# Mutational analysis of a minibinder against a putative pre-16S rRNA nuclease

The target was a putative pre-16S rRNA nuclease from Actinomycetes.

Target sequence: MRTGVRLGIDVGKARVGVARSDLHGMLATPVETVPRDLAGDADLARIAAIASELEAVEAVVGLPLNLRGERTPSTEDAERFAQRLADRLDAPGVTVRLVDERLSTVSAQGQLRQAGKKTKQSRSIIDQAAAVVILQHALDVERARDDAPGQAVVPRERSGEETQS

Starting binder sequence: DDEIEEIFKAYKKEHQKIDKKYKNDKEMQKVLFKAGYKMMDLAVAAYNGEPNSEKYEKQAKKFLKKLMKEPLSRKELLKIQKKFLKSN

In silico complex, binder last:
Amino acid sequence: MRTGVRLGIDVGKARVGVARSDLHGMLATPVETVPRDLAGDADLARIAAIASELEAVEAVVGLPLNLRGERTPSTEDAERFAQRLADRLDAPGVTVRLVDERLSTVSAQGQLRQAGKKTKQSRSIIDQAAAVVILQHALDVERARDDAPGQAVVPRERSGEETQS
Amino acid sequence: DDEIEEIFKAYKKEHQKIDKKYKNDKEMQKVLFKAGYKMMDLAVAAYNGEPNSEKYEKQAKKFLKKLMKEPLSRKELLKIQKKFLKSN
Repeated sequence: MRTGVRLGIDVGKARVGVARSDLHGMLATPVETVPRDLAGDADLARIAAIASELEAVEAVVGLPLNLRGERTPSTEDAERFAQRLADRLDAPGVTVRLVDERLSTVSAQGQLRQAGKKTKQSRSIIDQAAAVVILQHALDVERARDDAPGQAVVPRERSGEETQS
Repeated sequence: DDEIEEIFKAYKKEHQKIDKKYKNDKEMQKVLFKAGYKMMDLAVAAYNGEPNSEKYEKQAKKFLKKLMKEPLSRKELLKIQKKFLKSN
């Protein structure tokens, strides 16, 4: 089991749920709900700030597939977000991985979506809980297999350009 | 609705304080993160209106109140959280 704080990331259309682990990767807990910034990168900047504050070494992004394991538009959105995050976190040396959500989040996501009929403010707990479920599954897989969970997202050179100033 | 959200928000602040103060304390870290996970479970259950949701909200509020009483020693913090983890 690797040492270091991990982040868990649940990518939603309007909001991003953020979770964190303890230093030893035993348990995940909720951190924050971050608004999506579809026009800019304020969401990525906030996650990078959280990673810096917690001295995180890795972020785990949930990869949403349908119950049959098939790709959806949400899958593509999460992959694009994970790539942008990996590019942003490359300079501080924080790795990004994509982890299949199906086994960790199916029942919880069903409950969370029914609750999402309530007020917008009540959704922040649900977003963070979804991120916790994603991260906890990833931690359990790593512990069981003694290997990093899911698939690494390789930073792109264009996003990792060295400072020119 | 609002009450469970405010309890959970206040708890996350207390969780962060304990995490920072006891950063290198393996026993405190283990207990702290188990308690945080349980608090999330209670908050989600209360938010979803599950059977016993009023009980879950009361449990969360009671635990938070104990954590906010200061000063608390390391031994007292461990005891409060361990008791919370054993409760149903």

All structures and all effects on binding described here were predicted by computer rather than measured.

## 1. Mutant F33Y

The F33Y mutation, in helix 2 of the binder, was predicted to diminish binding. Phe33 had rested against five target residues: Arg20, Ser21 and Thr29 in the strands, and Asp22 and Leu27 in a loop. With tyrosine, no reliable binding arrangement was obtained. Since tyrosine adds only a hydroxyl group, the site may lack either room or a hydrogen-bonding partner for it. The starting design remained the template, the best design so far.

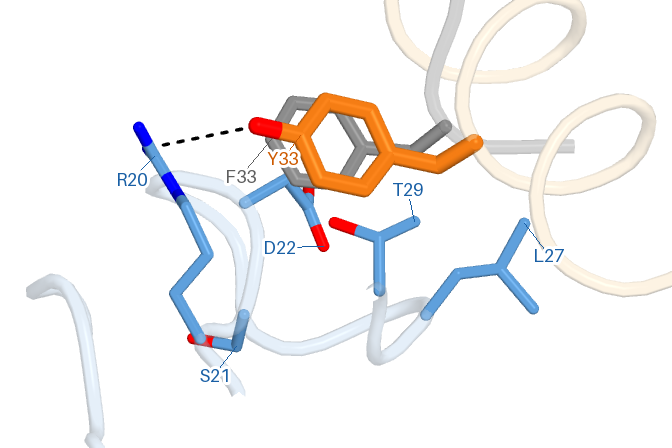
F33Y beside target Arg20, Ser21, Asp22, Leu27 and Thr29, with the old side chain in gray, the new one in orange and target residues in blue. Here and below, any dashes link polar atoms that lie close in one sampled model; the discussion ignores those that don't recur across predictions.

## 2. Mutant I4W/G36H

Together, I4W in helix 1 and G36H in helix 2 came out behind in the prediction. Position 4 made no consistent contact with either side chain. Gly36 had only grazed target Thr29, whereas His36 lay against Thr29 and Pro30. Binder Tyr47 also reached target Arg123, but helix 1 lost the contacts of Glu5 with Ile125 and Phe8 with Pro30, and the hydrogen bond from Lys12 to Gln128. Histidine may have crowded helix 1 away from the target, although the mutations were not separated. Neither was kept.

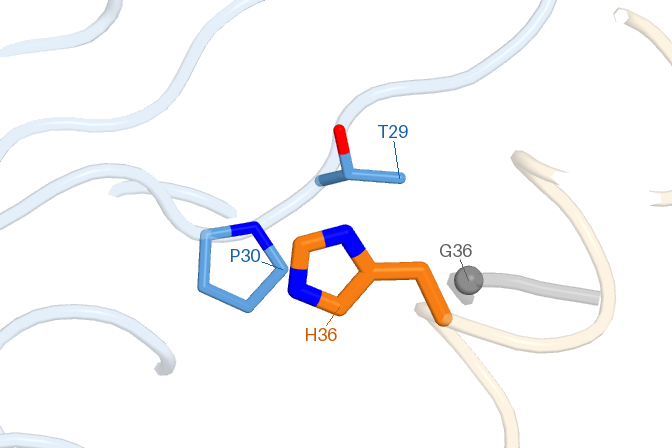
G36H with target Thr29 and Pro30.

## 3. Mutant E5D/Y47K

The combination of E5D and Y47K was predicted to be tolerated, ranking about level with the template. In helix 1, Glu5 had hydrogen-bonded to target Ser124 and touched Ile125, while the shorter aspartate only brushed Ser122 and Ile125. In helix 2, Tyr47 had contacted target Lys118, Ser122 and Ile126, with a backbone hydrogen bond to Lys118; lysine made just marginal contact with Thr119 and Ser122. Either the lost interactions mattered little or the two mutations offset each other. The template was unchanged.

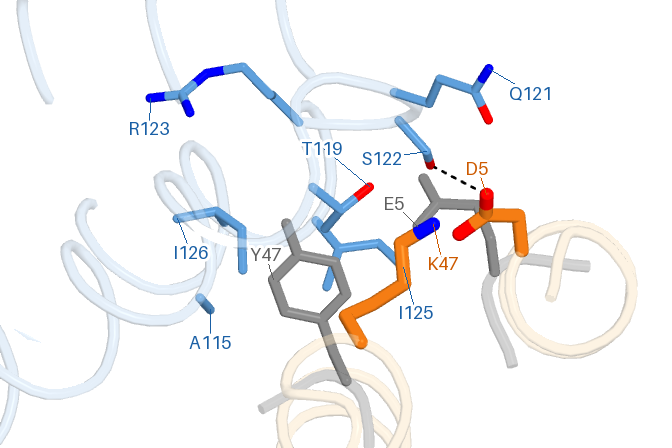
Y47K and E5D near target Ala115, Thr119, Gln121, Ser122, Arg123, Ile125 and Ile126.

## 4. Mutant D19Y

D19Y, in helix 1, was predicted to boost binding greatly. Asp19 had formed a salt bridge with Arg20 on a target strand. Tyr19 gave up the charge pairing but both hydrogen-bonded to Arg20 and packed against it. Arginine offers a flat guanidinium group and an aliphatic stem, so an aromatic ring with a polar tip probably engaged more of it than a short carboxylate could. This mutant became the template.

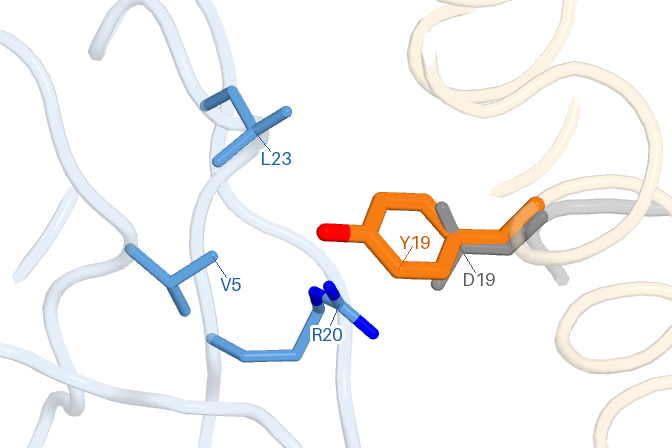
D19Y with target Val5, Arg20 and Leu23.

## 5. Mutant H15F

The H15F mutation, one turn earlier in helix 1, was predicted to be severely damaging. His15 had packed against target Thr29, but Phe15 found no stable partner. The binder shifted on the target, and its Lys26 and Lys30 lost their contacts with target His24 and Met26, respectively. Phenylalanine is larger than histidine and lacks its polar nitrogens, and either difference might suit the surroundings of Thr29 poorly. His15 was retained.

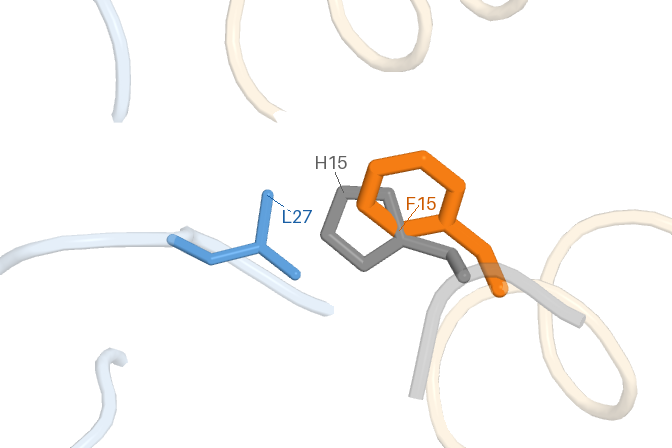
H15F near target Leu27, with the old binder superimposed on the new pose.

## 6. Mutant F33Y in the Tyr19 background

Introduced into the template carrying Tyr19, F33Y came out far behind in the prediction. Phe33 had still occupied its site among target Arg20, Ser21, Asp22, Leu27 and Thr29, and tyrosine again left the complex without a dependable model. The new contact at position 19 thus did not appear to compensate for the hydroxyl, and the mutation was discarded.

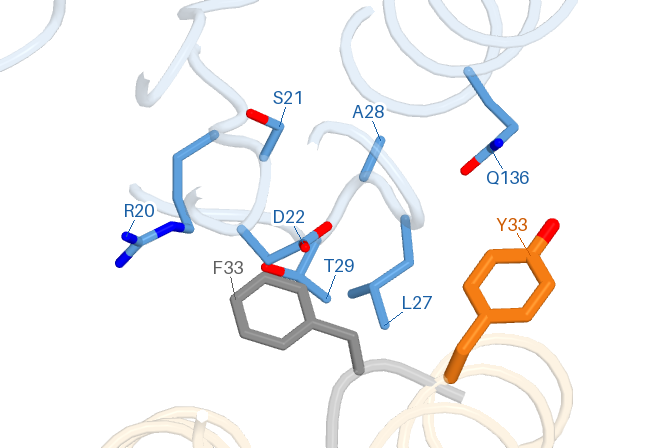
F33Y among target Arg20, Ser21, Asp22, Leu27, Ala28, Thr29 and Gln136.

## 7. Mutant Y47A

Y47A, in helix 2, was predicted to be advantageous. Of the tyrosine's contacts with target Lys118, Ser122 and Ile126, alanine preserved only that with Ser122. Meanwhile, binder Phe8 gained a contact with target Ile125 that the template lacked. Removing the bulky ring may have let the binder settle more comfortably against this target helix. Mutant 3 had likewise suggested that the tyrosine was dispensable. Ala47 joined Tyr19 in the template.

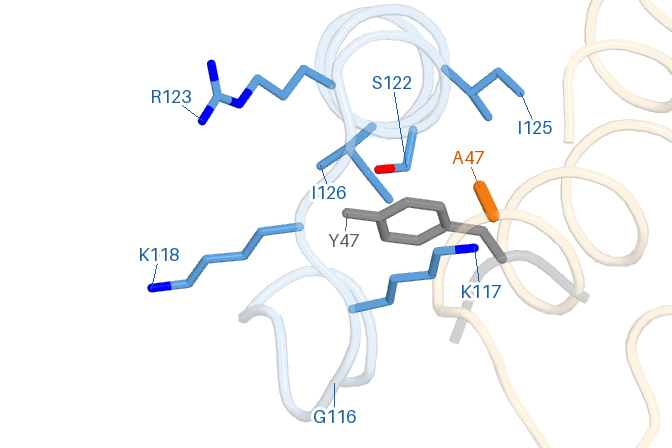
Y47A beside target Gly116, Lys117, Lys118, Ser122, Arg123, Ile125 and Ile126.

## 8. Mutant H15F in the Tyr19/Ala47 background

In the updated template, H15F was predicted to diminish binding sharply. This time Phe15 packed against target Thr29 just as His15 had, so the contacts did not explain the result. Taken with mutant 5, it suggested that the size or polarity of histidine mattered, beyond simply reaching Thr29. The template kept His15.

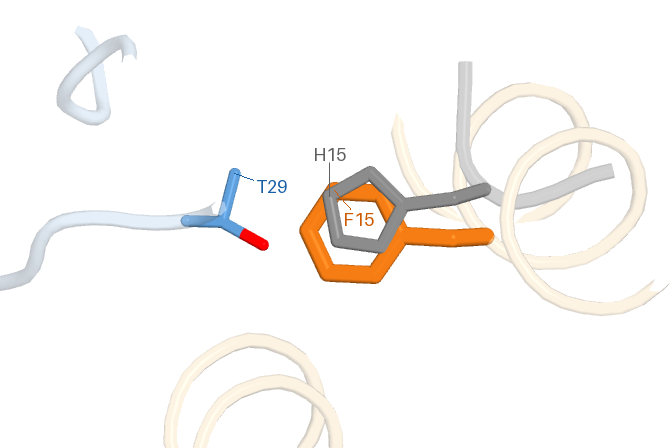
H15F with target Thr29.

## 9. Mutant D1S/K9E

D1S at the N-terminus and K9E in helix 1 were jointly predicted to be helpful. Asp1 had made a glancing contact with target Gln121, which serine did not maintain. Lys9 had no regular partner, and Glu9 only skimmed target Ser124 and Gln128. Such faint contacts hardly accounted for the gain. A more negative helix 1 might suit the nearby lysines and arginines of the target, but neither mutation could be credited alone. Both were carried forward.

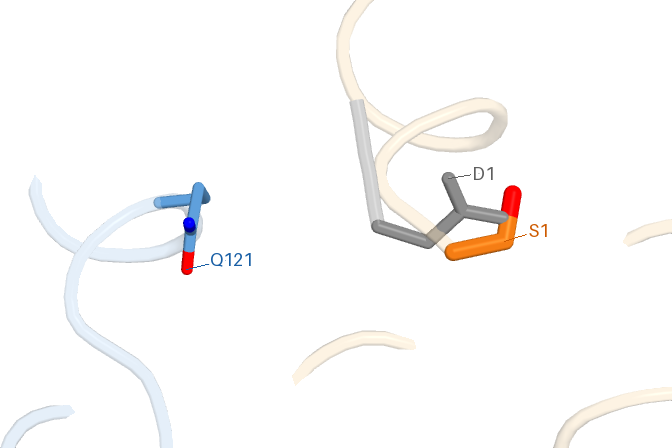
D1S near target Gln121.

## 10. Mutant K26N/F33Y

Pairing K26N with F33Y, both in helix 2, was predicted to be very harmful. Lys26 had been only in light contact with target His24, whereas Phe33 had held its usual five partners. The double mutant could not be placed on the target with confidence. Because F33Y alone had twice done the same, it was the likelier cause, and the effect of Asn26 remained unknown. Neither mutation was adopted.

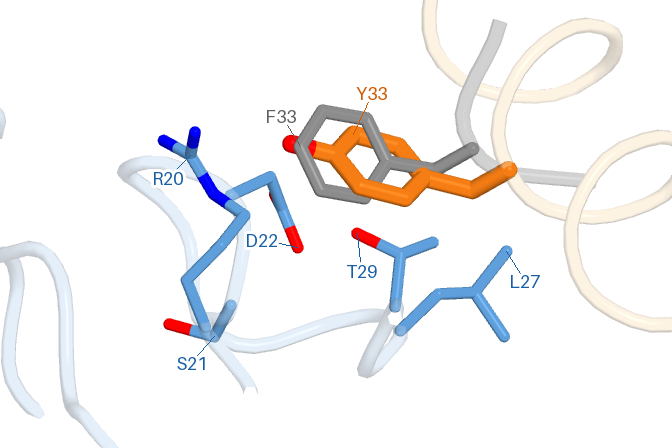
F33Y with target Arg20, Ser21, Asp22, Leu27 and Thr29.

## 11. Mutant E5L/K34H

The mutant carrying E5L in helix 1 and K34H in helix 2 fell far behind the template in the prediction. Leu5 preserved the packing of Glu5 against target Gln121 and Ile125, but could not reproduce its hydrogen bond to the Ser122 backbone. His34 touched target Leu27, as Lys34 had. Elsewhere, binder Lys12 gained contact with target Val31, and binder Val44 lost contact with target Leu112.

A nonpolar side chain beside the polar backbone of this target loop was a plausible cost, since aspartate, which kept the charge, had been tolerated in mutant 3. A contribution from His34 could not be excluded. The template was left as it was.

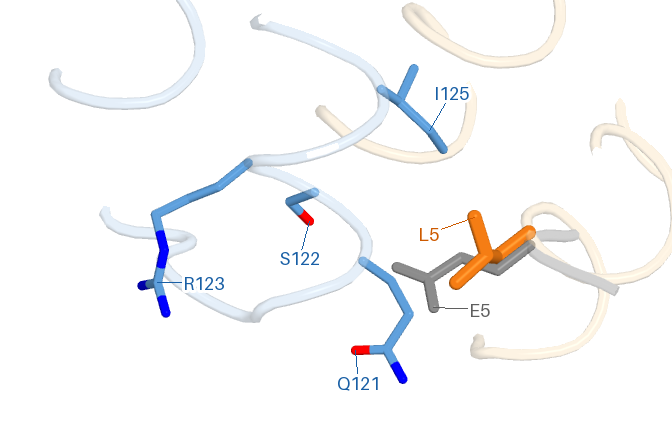
E5L beside target Gln121, Ser122, Arg123 and Ile125.

## 12. Mutant A46I/N48L

A46I and N48L, both in helix 2, were together predicted to boost binding. Position 46 had no lasting contact with the target before or after. Leu48 packed against Ala115 in a target helix, as Asn48 had, and binder Val44 lost its contact with target Leu112. Leucine is a better hydrophobic match for an alanine methyl group and also favors helices more than asparagine does. Either property could have helped, though an indirect effect of Ile46 remained possible. Both mutations entered the template.

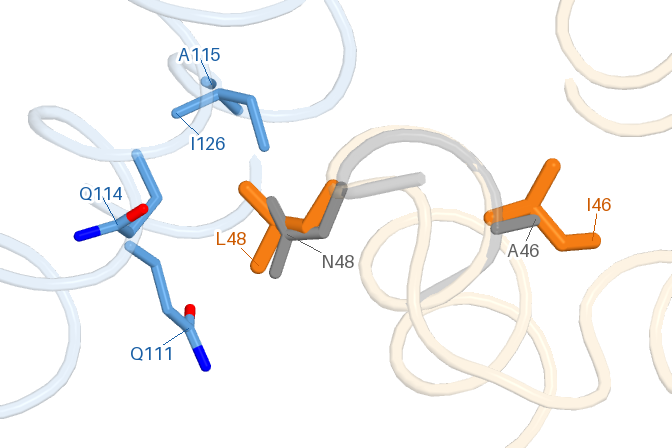
N48L and A46I near target Gln111, Gln114, Ala115 and Ile126.

## 13. Mutant K20I

K20I, in helix 1, was predicted to be harmless, with no clear gain either. Although adjacent to Tyr19, neither Lys20 nor Ile20 engaged the target consistently, which probably explained why exchanging a charged side chain for a hydrophobic one mattered so little. Lys20 stayed in the template.

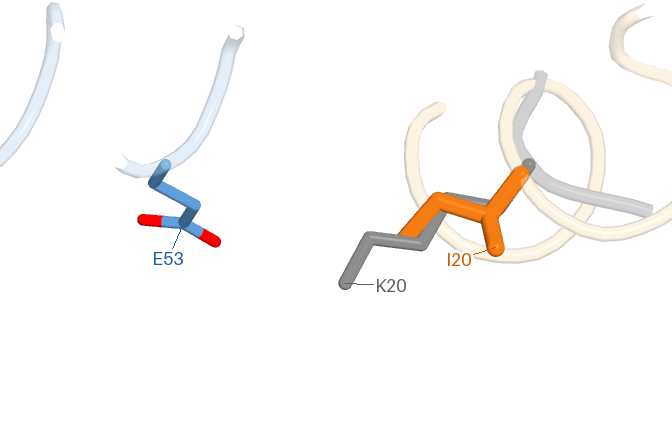
K20I near target Glu53.

## 14. Mutant K26R/A43V

Combining K26R and A43V in helix 2 left predicted binding essentially unchanged. Where Lys26 had grazed target His24, arginine packed against it and formed a hydrogen bond, and binder Lys30 gained contact with target Met26. Val43 lay against target Ile125, as Ala43 had. The added contacts may have been too exposed to contribute much, or a cost of the larger valine may have cancelled them. The pair was not retained.

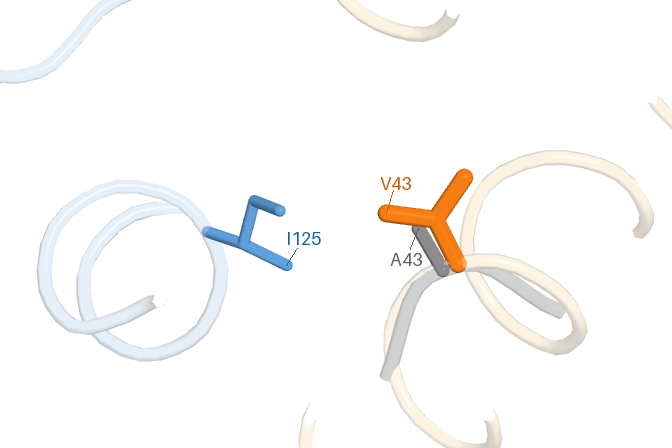
A43V with target Ile125.

## 15. Mutant K23Q

The K23Q mutation, in the loop between binder helices 1 and 2, was predicted to be tolerated, with no appreciable change. Lys23 had packed against target Leu23 and formed a salt bridge with Glu55, and glutamine maintained neither interaction. Salt bridges open to water often contribute little, which may have been the case here. The template retained Lys23.

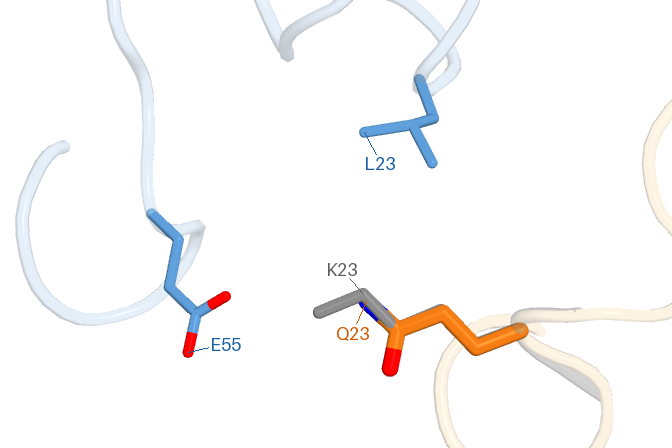
K23Q with target Leu23 and Glu55.

## The resulting design and the preferences of the target

The best design overall was mutant 12, which carried D1S, K9E, D19Y, A46I, Y47A and N48L. It came out far ahead of the starting design in the prediction, and its interface was modelled with confidence.

Final binder sequence: SDEIEEIFEAYKKEHQKIYKKYKNDKEMQKVLFKAGYKMMDLAVAIALGEPNSEKYEKQAKKFLKKLMKEPLSRKELLKIQKKFLKSN

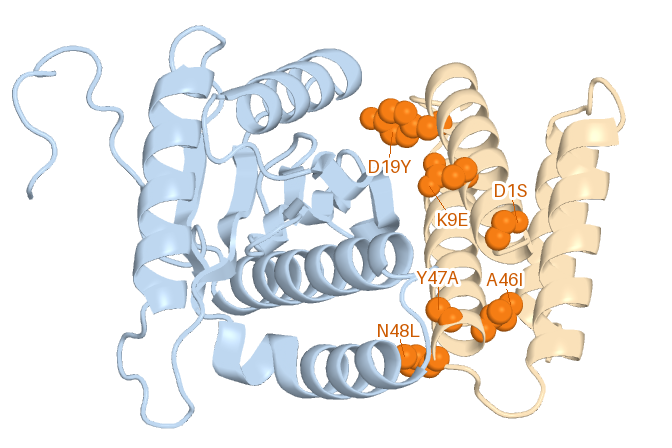
The final complex, with the target in pale blue, the binder in pale orange and side chains that differ from the start as orange spheres.

Along the target's strands, the predictions favored three particular rings on the binder: phenylalanine at 33 between Arg20, Leu27 and Thr29, histidine at 15 against Thr29, and tyrosine at 19 against Arg20. Largely hydrophobic packing extended the modelled interface, with binder Phe8 on Pro30 and Ile125, Tyr37 on Val132, Met40 on Pro30, Ala129 and Val132, and Ala43 on Ile125. Binder Lys12 hydrogen-bonded to Gln128 and the Val31 backbone, and Gln16 to Arg20. Apart from Ala43, these supporting residues were never varied.

Near target residues 115 to 126, the predictions favored a small side chain at binder position 47. On the evidence of double mutants only, they also favored an acidic residue at 5, leucine at 48 with isoleucine at 46, and glutamate at 9 with serine at 1. Changes at positions 20 and 23, and added polar contact with target His24, brought no predicted benefit. The substitutions most clearly to be avoided were tyrosine at 33 and phenylalanine at 15, followed, with less certainty about the individual cause, by bulk at 36 and leucine at 5.